Engineer: The target is an OmdA domain containing protein from Streptomyces.

Target sequence: MPSSDEPESRPFETVSDLDSWLTSHPAPHPGLWVEIAKKSSGLPSVTAAEVNDAALCHGWITGLRKSLDATHYRQRITPRRPGSLWSMVNVRRVEELTAAGRMRPAGLAEVDAARADGRWSAAYESQRDATVPDDLAAALARDPRARAAFEGLGRTDQYLAMLPVLRARTPESRAAQVAVAVDRLAQR

Starting minibinder: SAFEEFKKAMEKAYKEQDLQAMFLAFGEYREKNGEEKAKEAAKVLKEYASKLPLDGAQEDLEEFLQ

Structure prediction before any mutation:
Amino acid sequence: MPSSDEPESRPFETVSDLDSWLTSHPAPHPGLWVEIAKKSSGLPSVTAAEVNDAALCHGWITGLRKSLDATHYRQRITPRRPGSLWSMVNVRRVEELTAAGRMRPAGLAEVDAARADGRWSAAYESQRDATVPDDLAAALARDPRARAAFEGLGRTDQYLAMLPVLRARTPESRAAQVAVAVDRLAQR
Amino acid sequence: SAFEEFKKAMEKAYKEQDLQAMFLAFGEYREKNGEEKAKEAAKVLKEYASKLPLDGAQEDLEEFLQ
């Protein structure tokens, strides 16, 4: 069905206007395209950085950017869904916004939910920034076949091997995932 | 089918806004079905990941698929 689920698209001249809009449109909500003026236009507009901050403050998240016209592009924002993972980028920025006193109750509620179910402490680093966790590294050091196999993998396959360990939410499941990863690698 | 199971995993990961789950499902599909079949799965992965409202998702996707 075309267009029935499409979020609205509109500009905001100031971050205060965007903040007010977010305050009056709590989740659930299908999302919004924020129209952002290109610098060359000279038009009053929120910036991409201000949109990112405002979204996080209200428990929303930024997404795709798309061209719109000669004077504007648009930035997708949507409410955070239950159970969604947090990136370390978002965790760090929210910590800064919290320290600055800028977080709103809806944004703090999303942080509280993520802390309560372990998603906050399990926030992931991107592939380029992820490192081998200490427990997996120690297990690989004790198994030369697994270590050699891991070192022979390309970067993406190394990341895939680490992901179940990085994502484990309990010490017991993490230890199990380390053992599984080492066993699979040693079978090469 | 294995491809339909893969697409169900993509839909679930999308609803949860979970890019890493998408990557894990793709990796498992590729391992089980081979690189040629993985080419079609990569198109599906690109489609779902491009819709995620997650900072850096496009960059992460590009690095993952390179």

Analyst: All the structures and binding outcomes here are computed rather than measured.

Engineer: What happens with F23Y in the binder's second helix and E63D in its fourth?

Analyst: Predicted binding is essentially unchanged, so the starting design remains the running best. Y23 rests against the target's Y159, as F23 does. E63 lies along the target's Q127 and R128, whereas the shorter D63 forms a salt bridge with R128. Both edits preserve the general chemistry, which may explain the tolerance.

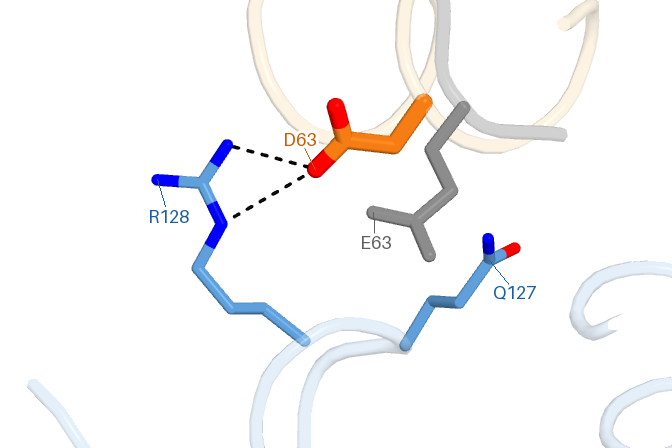
E63D beside the target's Q127 and R128, with the old side chain gray, the new one orange and target residues blue. Throughout, dashed lines are the polar contacts of just the one model drawn; the text goes by what most predictions agree on, which may be fewer bonds.

Engineer: How about D18E and L54W, both in binder loops?

Analyst: This mutant is predicted to impair binding. E18 retains the salt bridge to the target's R167 but gives up D18's contact with L85. L54 makes a backbone hydrogen bond with the target's T62, while W54 only brushes that area. The bulky ring may disturb the pairing, though either edit could be responsible.

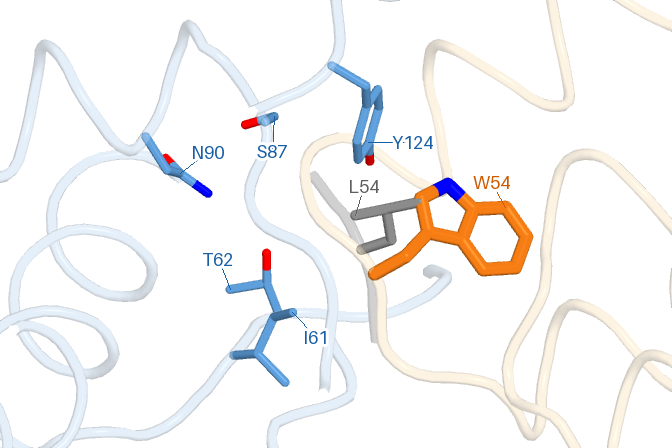
L54W with the target's I61, T62, S87, N90 and Y124.

Engineer: And D60E, in the fourth helix?

Analyst: The modelled interaction is about as strong as before, and the edit is not kept. D60 has a hydrogen bond to the target's Y124 and a salt bridge to R128. The longer E60 trades these for packing against Y124 and a hydrogen bond to Q127's backbone, still touching S126. The exchange looks roughly even.

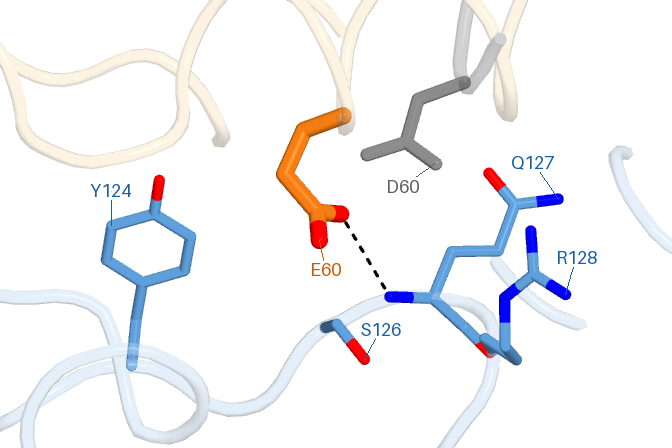
D60E with the target's Y124, S126, Q127 and R128.

Engineer: What if D60E comes with the loop edit P53N?

Analyst: That is predicted to improve binding, and both edits enter the running best. The pose shifts. P53 sits against the target's I61, but N53 lies along R81 and S84, hydrogen bonds to P82's backbone and pairs backbone to backbone with L85. The binder's D55 also gains a salt bridge to R80, while E60 makes the contacts it made on its own.

Unlike proline, asparagine can donate hydrogen bonds from both backbone and side chain, which plausibly suits this target loop. With D60E neutral alone, P53N is the likelier driver, though it may need its partner.

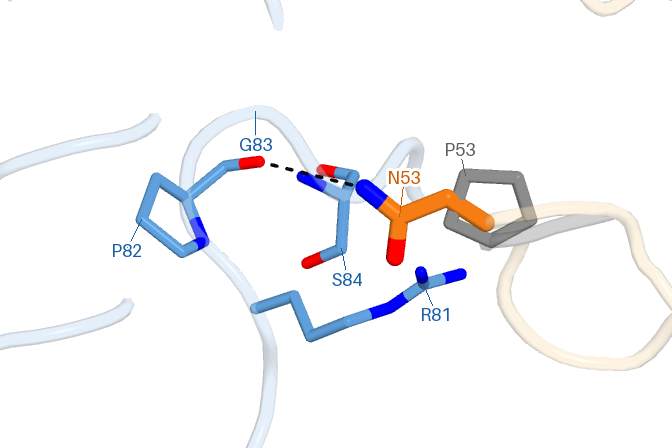
P53N with the target's R81, P82, G83 and S84, the old binder overlaid on the new pose.

Engineer: What do Q17Y, in a loop, and R30W, in the second helix, do?

Analyst: They are predicted to diminish binding sharply, leaving no reliable placement for the binder. In the running best, Q17 only grazes the target's L85, while R30 forms a salt bridge with D157. Tryptophan cannot supply that positive charge, a possible cause, but this mutant does not separate the edits.

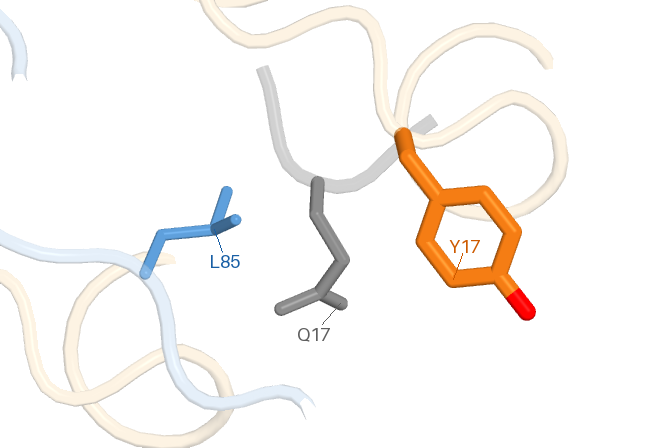
Q17Y near the target's L85, with the mutant overlaid on the earlier pose.

Engineer: What about E28L, also in the second helix?

Analyst: It leaves predicted binding about level, and the running best stands. E28 pairs with the target's R184, whereas L28 has no lasting contact. That salt bridge seems to contribute little.

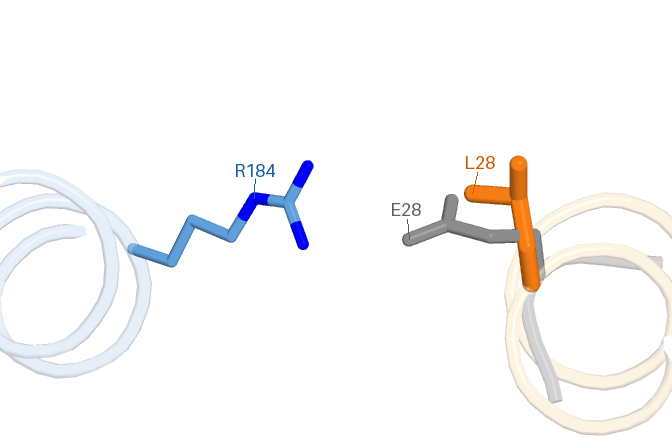
E28L beside the target's R184.

Engineer: Suppose the same helix takes F23A and L24N.

Analyst: The modelled interaction gets much weaker, with no dependable pose. F23 normally lies against the target's Y159, and L24 against L163, P164 and R167. Alanine removes the ring and asparagine puts a polar group on a largely hydrophobic patch. Together they probably undo this packing, though their shares are unknown.

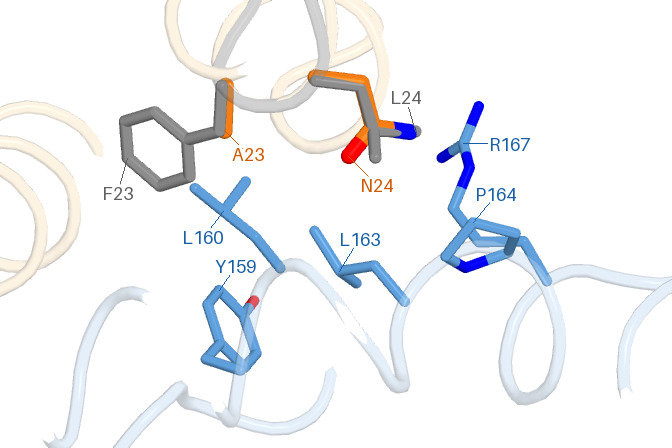
F23A and L24N with the target's Y159, L160, L163, P164 and R167, the mutant overlaid on the earlier pose.

Engineer: How does G56N fare, in the loop before the fourth helix?

Analyst: It is predicted to boost binding and joins P53N and D60E in the running best. G56 hardly reaches the target's Y124. N56 settles against S87, and the binder's neighboring D55 picks up contact with S87 too. A modest side chain seems to fill space that glycine leaves empty, and may steady the loop.

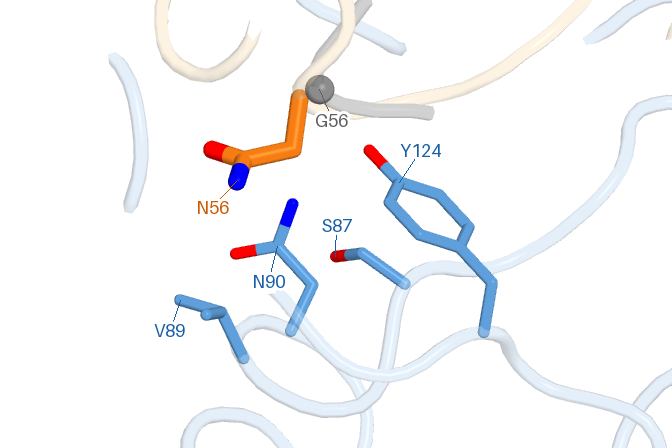
G56N with the target's S87, V89, N90 and Y124.

Engineer: And E59H, in the fourth helix?

Analyst: The modelled interaction gets weaker. E59 forms a salt bridge with R65 on a target strand, and H59 finds no consistent partner. The binder's Q58 gains contact with the target's G63, but that apparently does not make up for the lost charge pair.

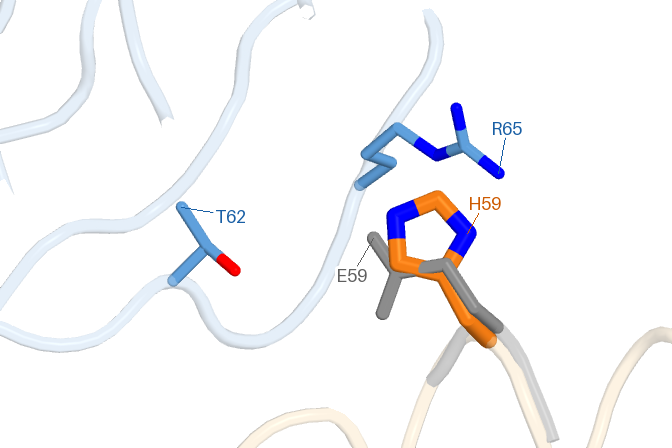
E59H with the target's T62 and R65.

Engineer: What about putting in aromatic rings with N56W and E59Y?

Analyst: This mutant is predicted to impair binding severely, and its position on the target becomes uncertain. It replaces both the asparagine against the target's S87 and the glutamate paired with R65. Crowding in the loop, loss of charge or both could explain it.

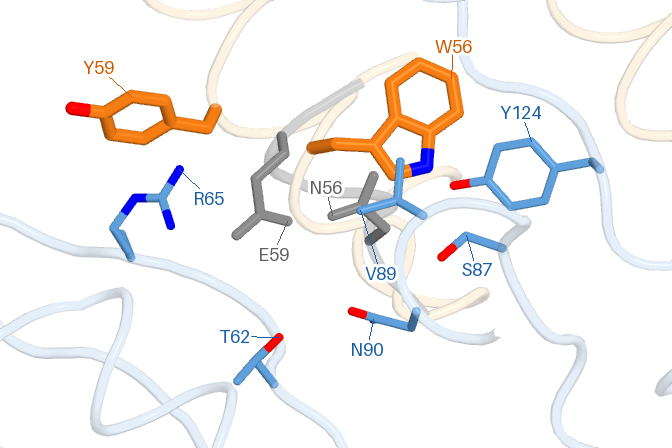
N56W and E59Y with the target's T62, R65, S87, V89, N90 and Y124, the mutant overlaid on the earlier pose.

Engineer: What does F64Y do, near the end of the fourth helix?

Analyst: It is predicted to diminish binding. F64 nestles against the target's T156, Y159 and L160, and its backbone hydrogen bonds to T156. Y64 still touches T156 and L160 but loses the hydrogen bond and the Y159 contact. The added hydroxyl may keep the ring from seating as well.

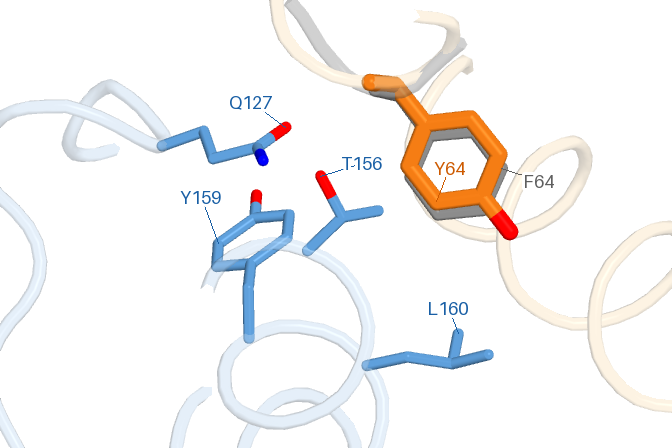
F64Y with the target's Q127, T156, Y159 and L160.

Engineer: And E59Y by itself?

Analyst: The modelled interaction gets weaker, though less so than with N56W alongside. Y59 makes no stable contact in place of the salt bridge to the target's R65, and the binder's N56 comes off S87. As with histidine, the missing negative charge is a likely reason. The comparison also suggests that N56W adds a penalty of its own in the earlier pair.

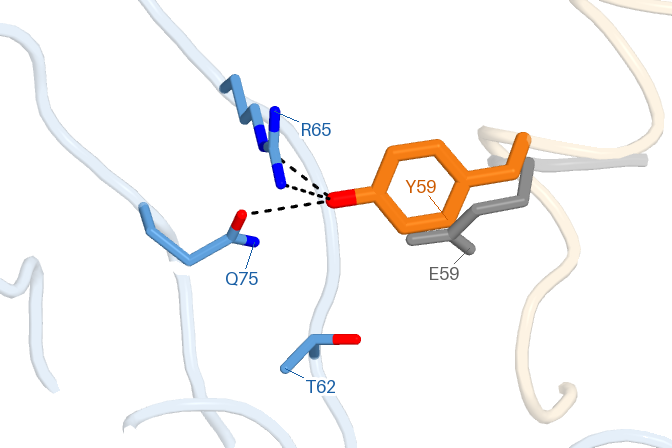
E59Y with the target's T62, R65 and Q75.

Engineer: How do the loop edits Q17M and N56D turn out?

Analyst: They are predicted to impair binding greatly. M17, like Q17, only skims the target around L85. D56 gives up N56's contact with the target's S87 and just brushes V89, while the binder's N53 and D55 lose packing against S84 and R80. Another negative charge beside D55 might unsettle the loop, but Q17M cannot be cleared.

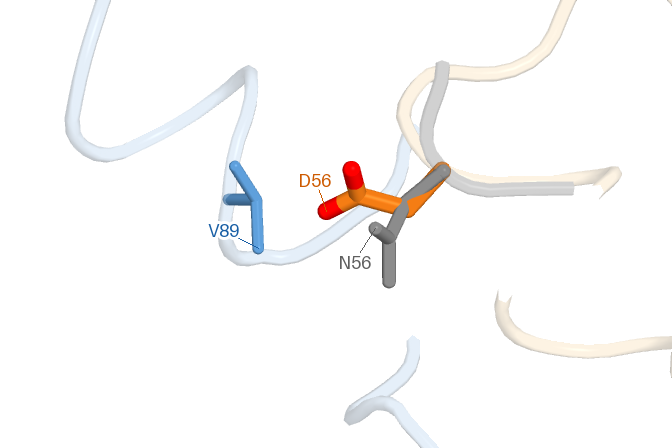
N56D near the target's V89, with the old binder overlaid on the new pose.

Engineer: What about F23Y together with E59Q?

Analyst: The modelled interaction gets far weaker. Y23 keeps F23's contact with the target's Y159, but Q59 loses the salt bridge to R65 and scarcely touches R128. The binder's loop contacts also rearrange, with D55 losing its backbone pairing to the target's L85. Glutamine has glutamate's shape without its charge, so E59Q is the stronger suspect given the other edits there, although neither edit appears alone.

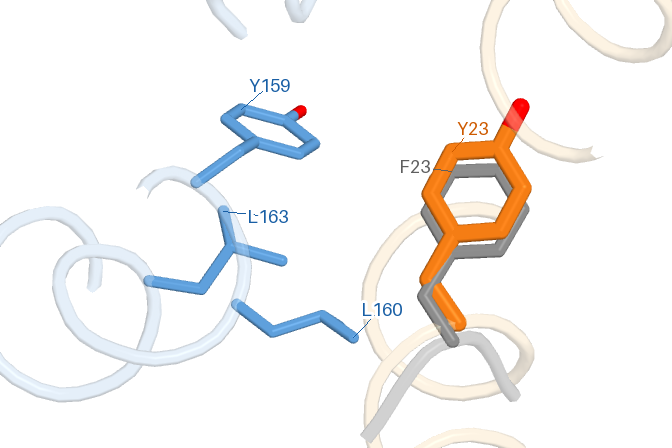
F23Y with the target's Y159, L160 and L163.

Engineer: And N56S, back in the loop?

Analyst: That edit is predicted to diminish binding. S56 makes hydrogen bonds to the target's S87 and N90 in place of N56's packing against S87. Those bonds look attractive, so the contacts do not readily explain the result. Perhaps asparagine's size fits the space better.

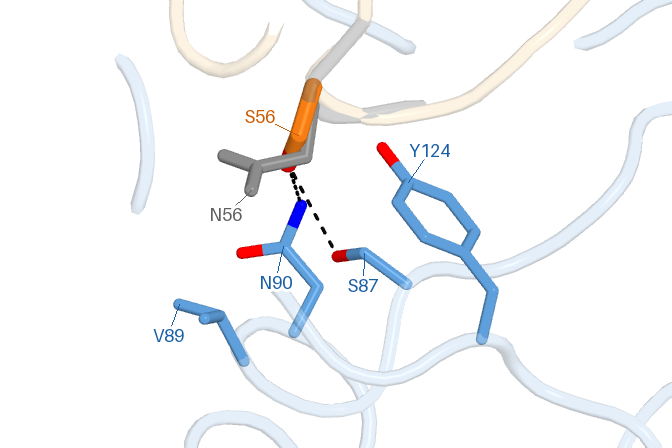
N56S with the target's S87, V89, N90 and Y124.

Engineer: What happens with K51V in the third helix and E60A in the fourth?

Analyst: Together they are predicted to impair binding heavily. K51 is only just in reach of the target's R81, and V51 has no regular contact. A60 loses E60's packing against the target's Y124 and S126 and its hydrogen bond to Q127's backbone. The binder's E63 also loses a salt bridge to R155, and new hydrogen bonds elsewhere do not appear to compensate. More contact disappears at position 60, but K51V may contribute.

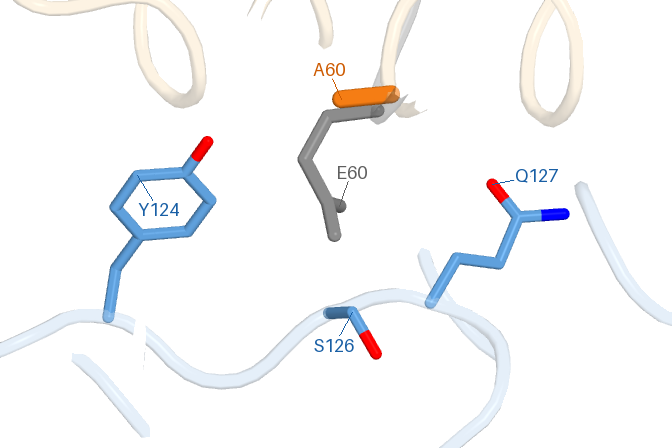
E60A with the target's Y124, S126 and Q127.

Engineer: How about R30H, in the second helix?

Analyst: The modelled interaction gets much weaker, and no trustworthy pose emerges. Histidine is shorter than arginine and mostly uncharged, so it probably cannot sustain R30's salt bridge to the target's D157. This edit stands alone, which marks R30 as important and suggests that its loss could also account for the result with Q17Y and R30W.

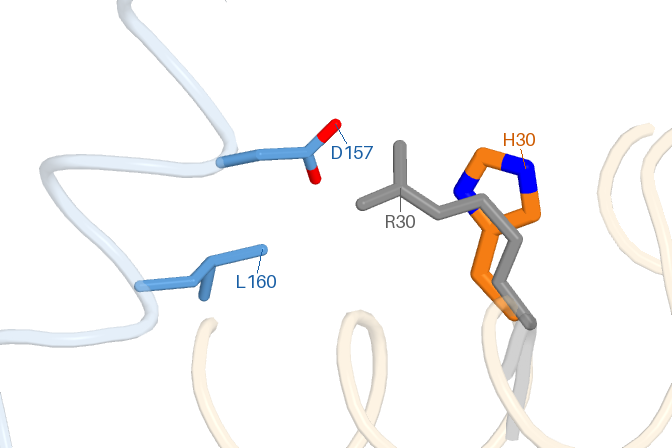
R30H with the target's D157 and L160, the mutant overlaid on the earlier pose.

Engineer: And Q58E with E62W, both in the fourth helix?

Analyst: This mutant is predicted to diminish binding. E58 lies against the target's L64 just as Q58 does. W62 loses E62's salt bridge to R65 without finding another contact, and the binder's N56 slips off S87. The lost charge pair is a plausible cause, though the added charge at 58 may also matter.

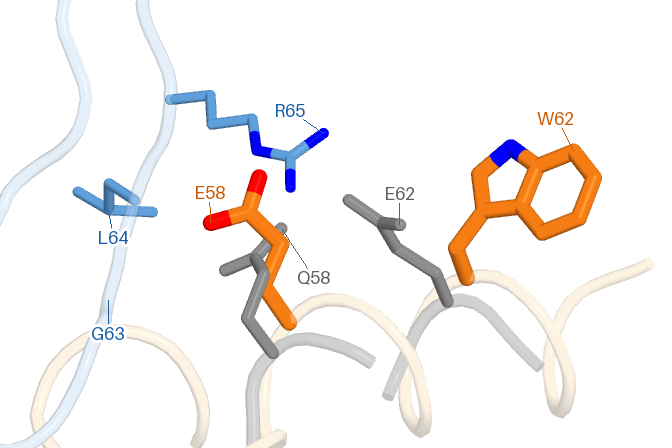
Q58E and E62W with the target's G63, L64 and R65.

Engineer: Which design comes out best overall?

Analyst: The one carrying P53N, G56N and D60E. Its predicted binding is far stronger than the starting design's, and its interface is modelled with confidence.

Final sequence: SAFEEFKKAMEKAYKEQDLQAMFLAFGEYREKNGEEKAKEAAKVLKEYASKLNLDNAQEELEEFLQ

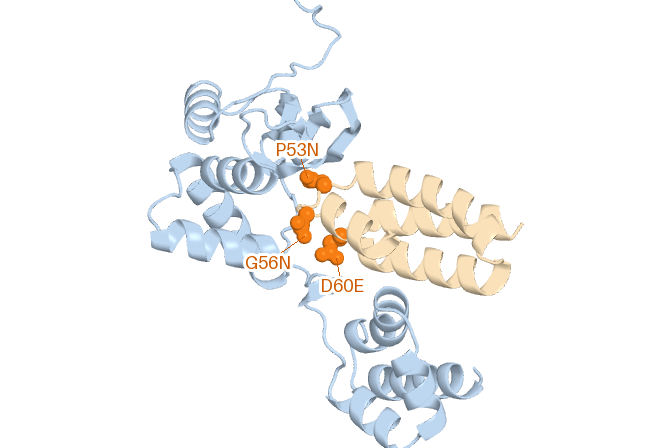
The whole final complex, with the target pale blue, the binder pale orange and the side chains that differ from the start as orange spheres.

Engineer: So what does this target want from a binder?

Analyst: On the binder's second helix, the predictions favor an aromatic ring at 23 and a hydrophobic side chain at 24, covering the target's Y159, L163 and P164. They strongly favor arginine at 30, opposite D157. The binder's D18 and Q20 engage the target's R167, though neither is examined alone, while the salt bridge from 28 looks dispensable.

In the binder's loop, they favor asparagine at 53, bonding to the backbone of the target's P82 and L85, and asparagine at 56 against S87. Between them, the binder's D55 ties into the target's R80, S87 and N90.

On the fourth helix, they favor acidic side chains: E59, and probably E62, facing the target's R65, E60 along Y124 to Q127, and E63 near R128 and R155. Phenylalanine is preferred over tyrosine at 64, against the target's T156, Y159 and L160.

The predictions argue against removing the charge at binder positions 30 or 59, stripping the hydrophobic pair at 23 and 24, or putting serine at 56. From paired edits, and so less certainly, they also disfavor tryptophan at 54, 56 or 62, aspartate at 56 and alanine at 60.